Engineer: How can a small protein satisfy the backbone hydrogen bonds along a strand's edge while also covering the oily side chains of neighboring helices?

Analyst: That is the problem at this site on a ModE family transcriptional regulator from Desulfuromonadia. Every structure and binding effect here is computed, not measured.

Engineer: The target sequence is: MKTIRVRSKVWLEVDGEPLLGDGRERLLLAIQRTGSLNAAAAELGIPYRKVWSQLRQMEEHAPFPLVRRVKGGKGGGSTSLTEQTVALLARYARLKQGLEAMVDEKFREGAQDDL

The starting minibinder, of 68 residues, is: MIKKALKYLIELVEVAIEYLKKFNDDFKKDDDDDDPFEVPVSVKIYIYYDGKPIFSAFVILFFFFKKK

The two are predicted to dock like this:
């Protein structure tokens, strides 16, 4: 049976470059969960240098520091998200979830009318 | 069926634009906000038929964010 489906994608940009989207959201959340860039890379299954590169690219356009690093902690240092980054993530997540839900619900209403 | 898919896409775009505007309006309740940061939000909506993307639409609006 052939079906019609809908998908929506939401991301933030600055100067034509992505600032925050699904992938970078997962990256920042992994940093928050693990407390280190190495552990975040392992959790995401990507090279450490990729995590660092992505973070640096985001910080080129972000209006505040994204992470705070603490040296000499257990395991040789730790990395955490700044408060501004946590707030940004929360607001982005609310926007994305609400938009996707609204789009999906509107689509379902239209499909029901085709019965 | 293809014509119905395009009609759905147009309606979905309208809903998305309406949602984004409301989302921003709720943020603006603080009339004396000192310095809101304005960031473009990109939204892409895809319609798939038989597992293949047949239509898409792209919308850009602004997302207001406080630096504090």
């Amino acid at each position: 049976m052939k079906t019609i489906r809908v998908r929506s994608k939401v991301w933030l940009e600055v100067d034509g470059e992505p600032l925050l989207g699904d992938g970078r959201e997962r990256l920042l959340l992994a940093i928050q969960r693990t407390g280190s860039l190495n552990a975040a890379a392992a959790e995401l299954g990507i090279p450490y240098r990729k995590v660092w590169s992505q973070l640096r690219q985001m910080e080129e356009h972000a209006p505040f520091p994204l992470v705070r690093r603490v040296k000499g902690g257990k395991g040789g240092g730790s990395t955490s998200l700044t408060e501004q980054t946590v707030a940004l993530l929360a607001r982005y997540a609310r926007l994305k979830q609400g938009l996707e839900a609204m789009v999906d619900e509107k689509f379902r209403e239209g499909a029901q009318d085709d019965l | 069926m293809i014509k119905k898919a395009l009609k759905y896409l147009i309606e979905l775009v309208e809903v998305a634009i309406e949602y984004l505007k409301k989302f921003n309006d709720d943020f603006k309740k603080d009339d004396d906000d000192d310095d809101p940061f304005e960031v473009p939000v990109s939204v892409k909506i895809y319609i798939y038929y038989d597992g293949k993307p047949i239509f898409s639409a792209f919308v850009i609006l602004f997302f207001f964010f406080k630096k504090k």

How do they meet?

Analyst: The binder's first strand pairs with the target strand from R5 to E13, while its helix lies against target residues from R91 to D114. Its second strand reaches target W11, L88 and R91. Each candidate mutates the best binder so far, the template.

Engineer: What happens with F37->Y, K44->M and F63->Y?

Analyst: The candidate comes out behind in the prediction. Binder position 63 loses its hold on target L12, R91 and L95, and position 37 shifts from target P63 to F64 and L88. Binder M44 keeps the lysine's contacts. The added hydroxyls may suit these largely nonpolar surroundings poorly, but no mutation is isolated.

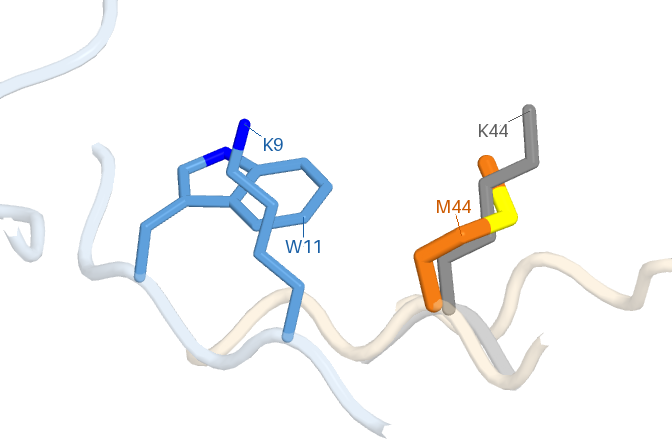
Binder K44->M beside target K9 and W11, with the old side chain gray, the new one orange and target residues blue. Only one of the repeated predictions is pictured each time, with dashes for its possible hydrogen bonds; the text goes by what most predictions agree on, which may be fewer bonds.

Engineer: And K44->R with F64->S?

Analyst: Together they are predicted to be harmless, and the template stays. Binder R44 still pairs with the backbone of target K9 and leans on W11. Binder S64 only grazes target R91, so the backbone hydrogen bond formerly there seems dispensable.

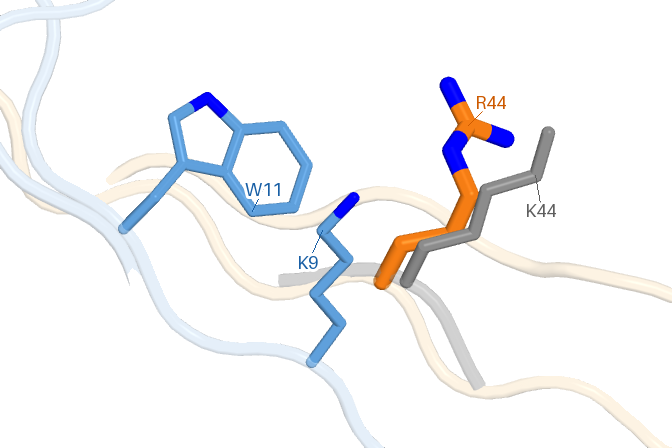
Binder K44->R with target K9 and W11.

Engineer: What about L12->M, D32->K and S42->K?

Analyst: This set is predicted to stabilize the complex and becomes the template. Binder K42 keeps serine's contacts with target W11 and adds a salt bridge to E13. Binder M12 stays against target V103, K106 and F107 but leaves V6, while the binder's loop residue 32 makes no lasting contact. The charge pair is a plausible cause, though the mutations come together.

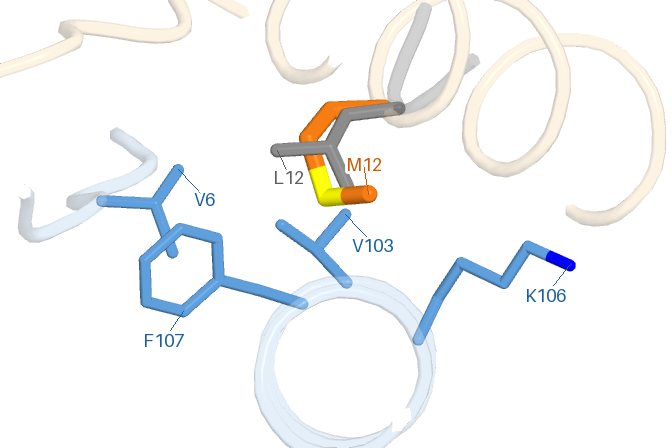
Binder L12->M among target V6, V103, K106 and F107.

Engineer: How do Y19->M and K42->R fare?

Analyst: The candidate is expected to be a much weaker binder. In the binder helix, M19 keeps target L95, G98 and L99 but loses M102 and tyrosine's hydrogen bond to the R94 backbone. Binder R42 preserves the salt bridge, so I suspect the missing ring, without clearing arginine.

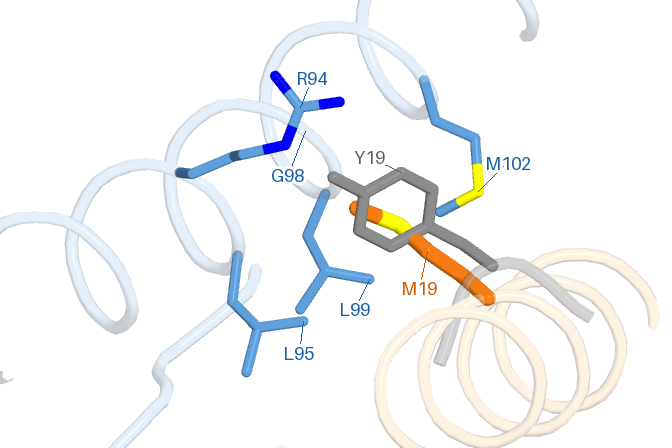
Binder Y19->M with target R94, L95, G98, L99 and M102.

Engineer: What does Y49->V do alone?

Analyst: It comes out level in the prediction and is not adopted. Near the end of the binder's first strand, tyrosine rests on target K2, whereas valine only brushes T3 and I4. The ring apparently contributes little.

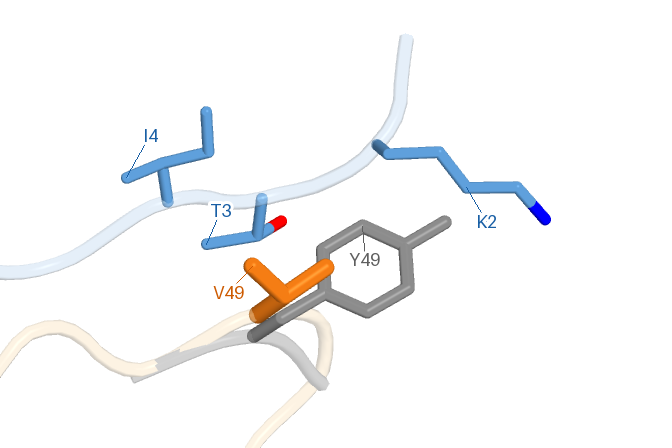
Binder Y49->V near target K2, T3 and I4.

Engineer: And K42->R with Y46->F?

Analyst: That pair is predicted to be harmful. Binder R42 still bridges to target E13, and binder F46 keeps its backbone bond to target R7 while adding side-chain contact. Elsewhere, binder V39 loses target V14, and binder F63 loses target L88 and Y92. The contacts at the mutated positions don't explain the decline.

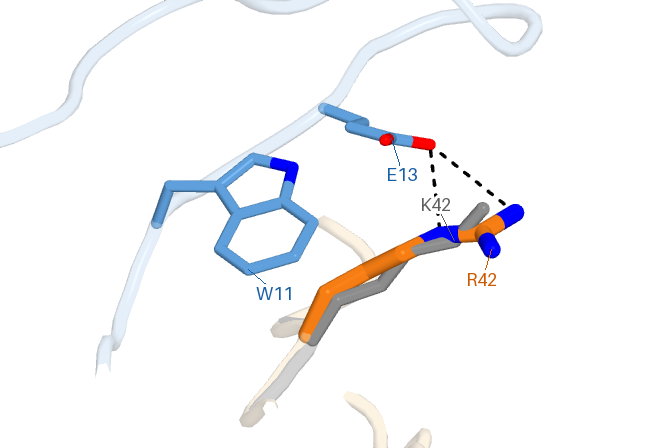
Binder K42->R beside target W11 and E13.

Engineer: What comes of K4->R, L20->F and F65->M?

Analyst: The candidate is less likely to bind, by the model. Binder helix positions 4 and 20 keep their partners, target D114 and the L95 and L99 pair respectively. On the binder's second strand, M65 trades target P63 and F64 for A87 and R91. That shift or the added bulk at 20 could be responsible.

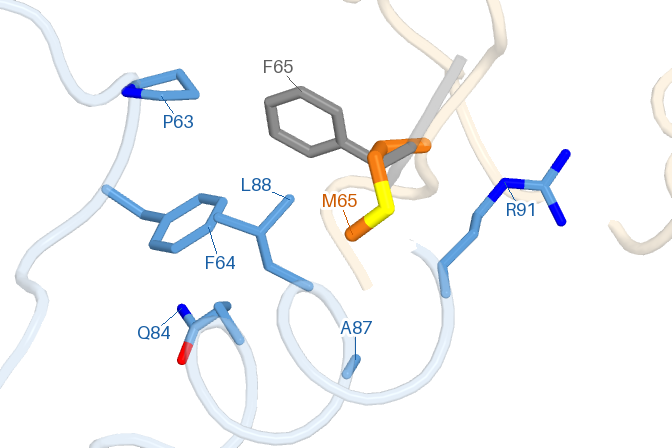
Binder F65->M with target P63, F64, A87, L88 and R91.

Engineer: How about F23->W, I45->Y and Y49->F?

Analyst: This candidate falls far behind in the prediction. It cannot be placed reliably on the target, so its contacts are unknown. In the template, binder F23 fits against target R91, R94 and L95, and binder I45 skims the target strand. Larger rings might crowd those spots, but that is conjecture.

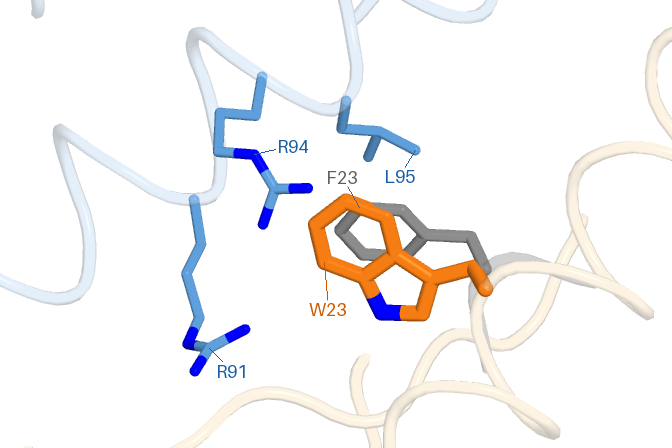
Binder F23->W with target R91, R94 and L95.

Engineer: And F37->K with F63->L?

Analyst: They are predicted to destabilize the complex. Binder position 37 lets go of target P63. Binder F63 sits among target L12, L88, R91, Y92 and L95, whereas leucine hardly reaches L12 and L95. Lost nonpolar contact at either position could explain it.

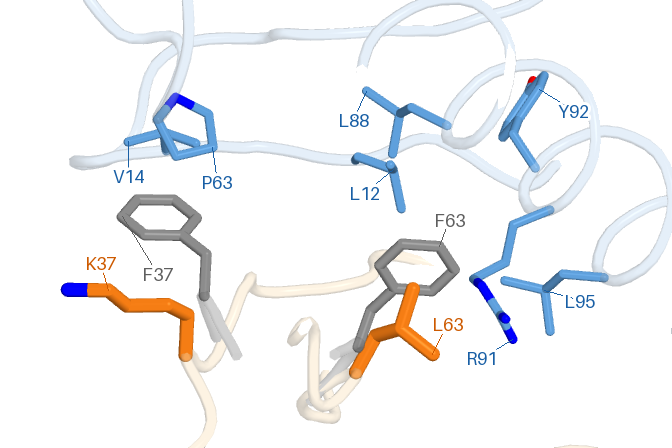
Binder F63->L and F37->K with target L12, V14, P63, L88, R91, Y92 and L95.

Engineer: What about Y19->M with F64->Y?

Analyst: By the model, this candidate is far less likely to bind. No dependable arrangement emerges to show what becomes of binder Y19's helix contacts or binder F64's backbone bond to target R91. Both candidates carrying M19 suffer badly, which suggests that tyrosine matters, although neither isolates it.

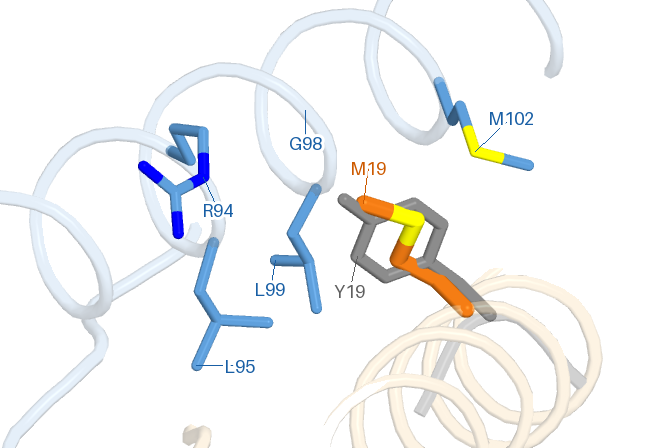
Binder Y19->M shown with target R94, L95, G98, L99 and M102.

Engineer: What follows from M12->F, V43->Y and D50->Q?

Analyst: They are predicted to destabilize the complex greatly. Binder Y43 keeps valine's partners, target V10 and L99, and adds K9 and a hydrogen bond to S8. Binder F12 trades target V103 for V6, binder Q50 loses target K2, and binder Y8 loses its bond to target D114. Perhaps the new rings strain the fit, or losing an acid near lysine costs attraction. Added contacts need not mean improvement.

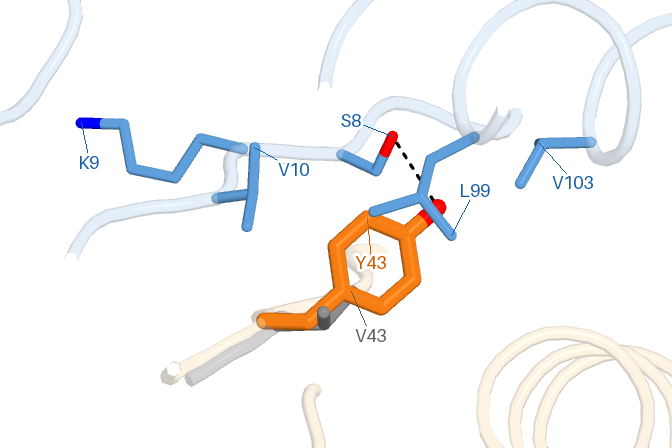
Binder V43->Y among target S8, K9, V10, L99 and V103.

Engineer: And Y8->F by itself?

Analyst: It is predicted to be harmless, leaving the template unchanged. This binder helix position still meets target F107 and G110, but loses I4 and the hydrogen bond to D114. That bond may gain little over bonding to water.

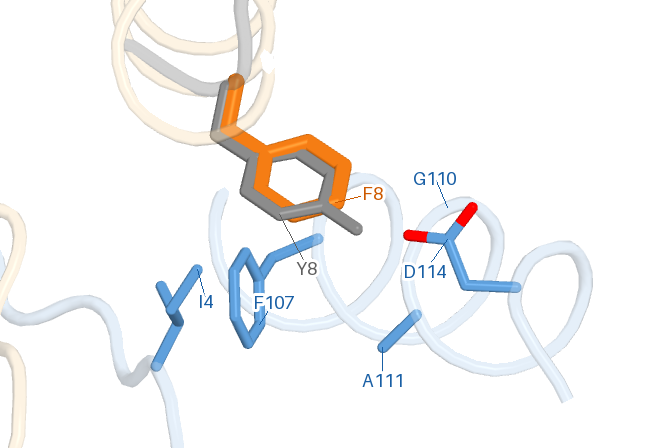
Binder Y8->F near target I4, F107, G110 and D114.

Engineer: What about Y8->I?

Analyst: The prediction is again about even, so tyrosine stays. Isoleucine touches target I4 and F107 while giving up G110 and D114. All three side chains reach F107, suggesting that nonpolar contact there suffices without a ring.

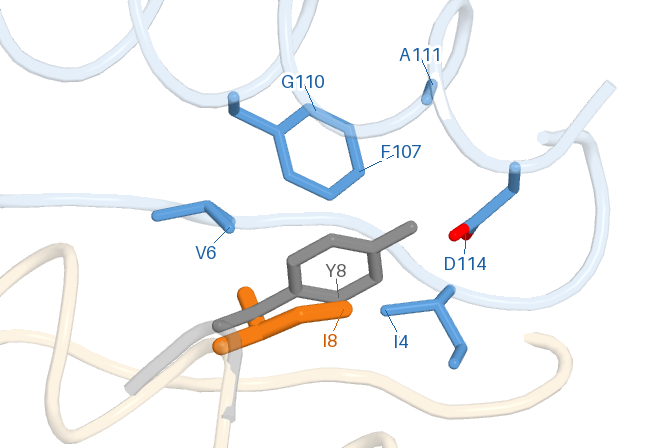
Binder Y8->I near target I4, V6, F107, G110 and D114.

Engineer: How does F58->L do?

Analyst: It is predicted to be helpful and joins the template. On the binder's second strand, both side chains rest against target W11, and binder F37 now also reaches target F64. This lone mutation earns the credit. Leucine may fit the indole more comfortably, though the contacts don't settle why.

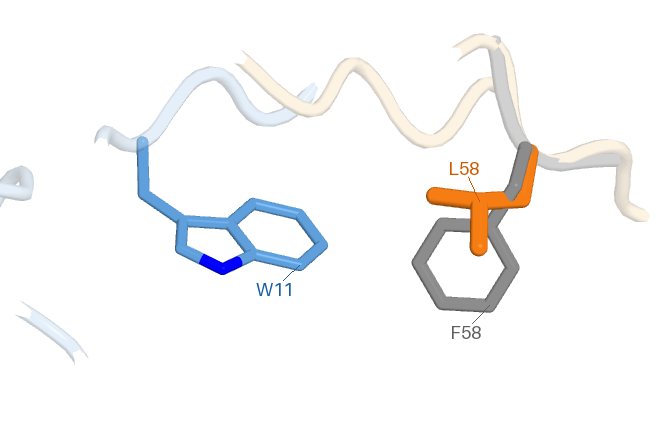
Binder F58->L against target W11.

Engineer: And Y8->I together with F63->Q?

Analyst: Expected binding is about unchanged, and neither is kept. Binder I8 again meets target I4 and F107, while binder Q63 retains only target L95 of the ring's partners. So the ring at 63 looks replaceable, hinting that the earlier setbacks involving it owe something to their mutations at 37.

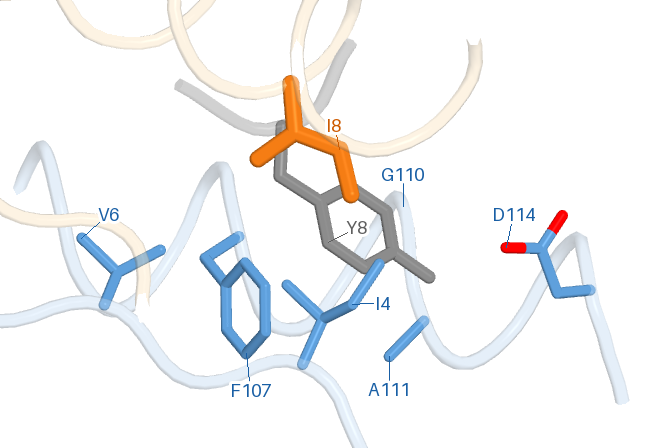
Binder Y8->I with target I4, V6, F107, G110 and D114.

Engineer: What happens with P40->T and Y49->V?

Analyst: The candidate comes out ahead in the prediction and becomes the template. Binder T40 keeps the backbone bond to target E13 and now nestles against that residue. Binder V49 again leaves target K2 for faint contact with T3 and I4. Since Y49->V alone is neutral on an earlier template, threonine is the likelier contributor, perhaps because it suits a strand better than proline does.

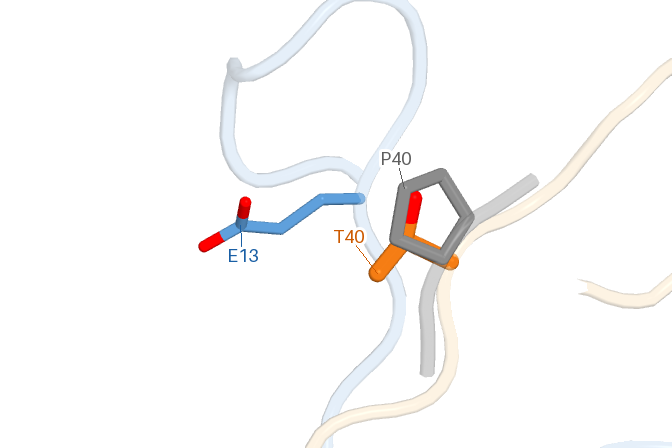
Binder P40->T beside target E13.

Engineer: Which design is best overall?

Analyst: That one, carrying L12->M, D32->K, P40->T, S42->K, Y49->V and F58->L. It is expected to be a much stronger binder than the start, and its interface is modelled with confidence.

Its sequence is: MIKKALKYLIEMVEVAIEYLKKFNDDFKKDDKDDDPFEVTVKVKIYIYVDGKPIFSALVILFFFFKKK

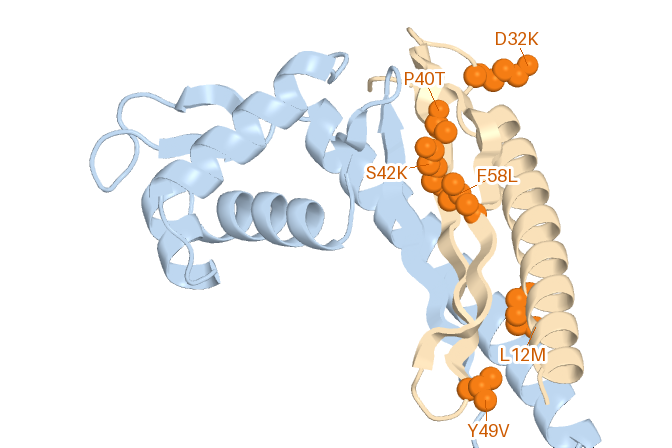
The final complex, with the target pale blue, the binder pale orange and side chains that differ from the start as orange spheres.

Engineer: So what does this target want from a binder?

Analyst: The predictions favor backbone pairing along target T3 to E13. On the binder, that goes with threonine at 40, lysine at 42 facing target E13, and leucine at 58 against target W11. Compact valines at binder 41 and 43 cover target V10, L12, L95 and L99.

In the binder helix, they favor M12, Y19 and F23 along the target's nonpolar stripe from L95 to F107, with the best case for tyrosine at 19. Phenylalanine at binder 37 seems worth keeping near target P63 and F64. Binder positions 8 and 49 accept smaller hydrophobic residues.

The changes to avoid are methionine at binder 19, arginine at 42, more polar residues at 37, and bulkier aromatics at 12, 20, 23, 43 or 45. Each of those warnings rests on combined mutations, so each remains an inference.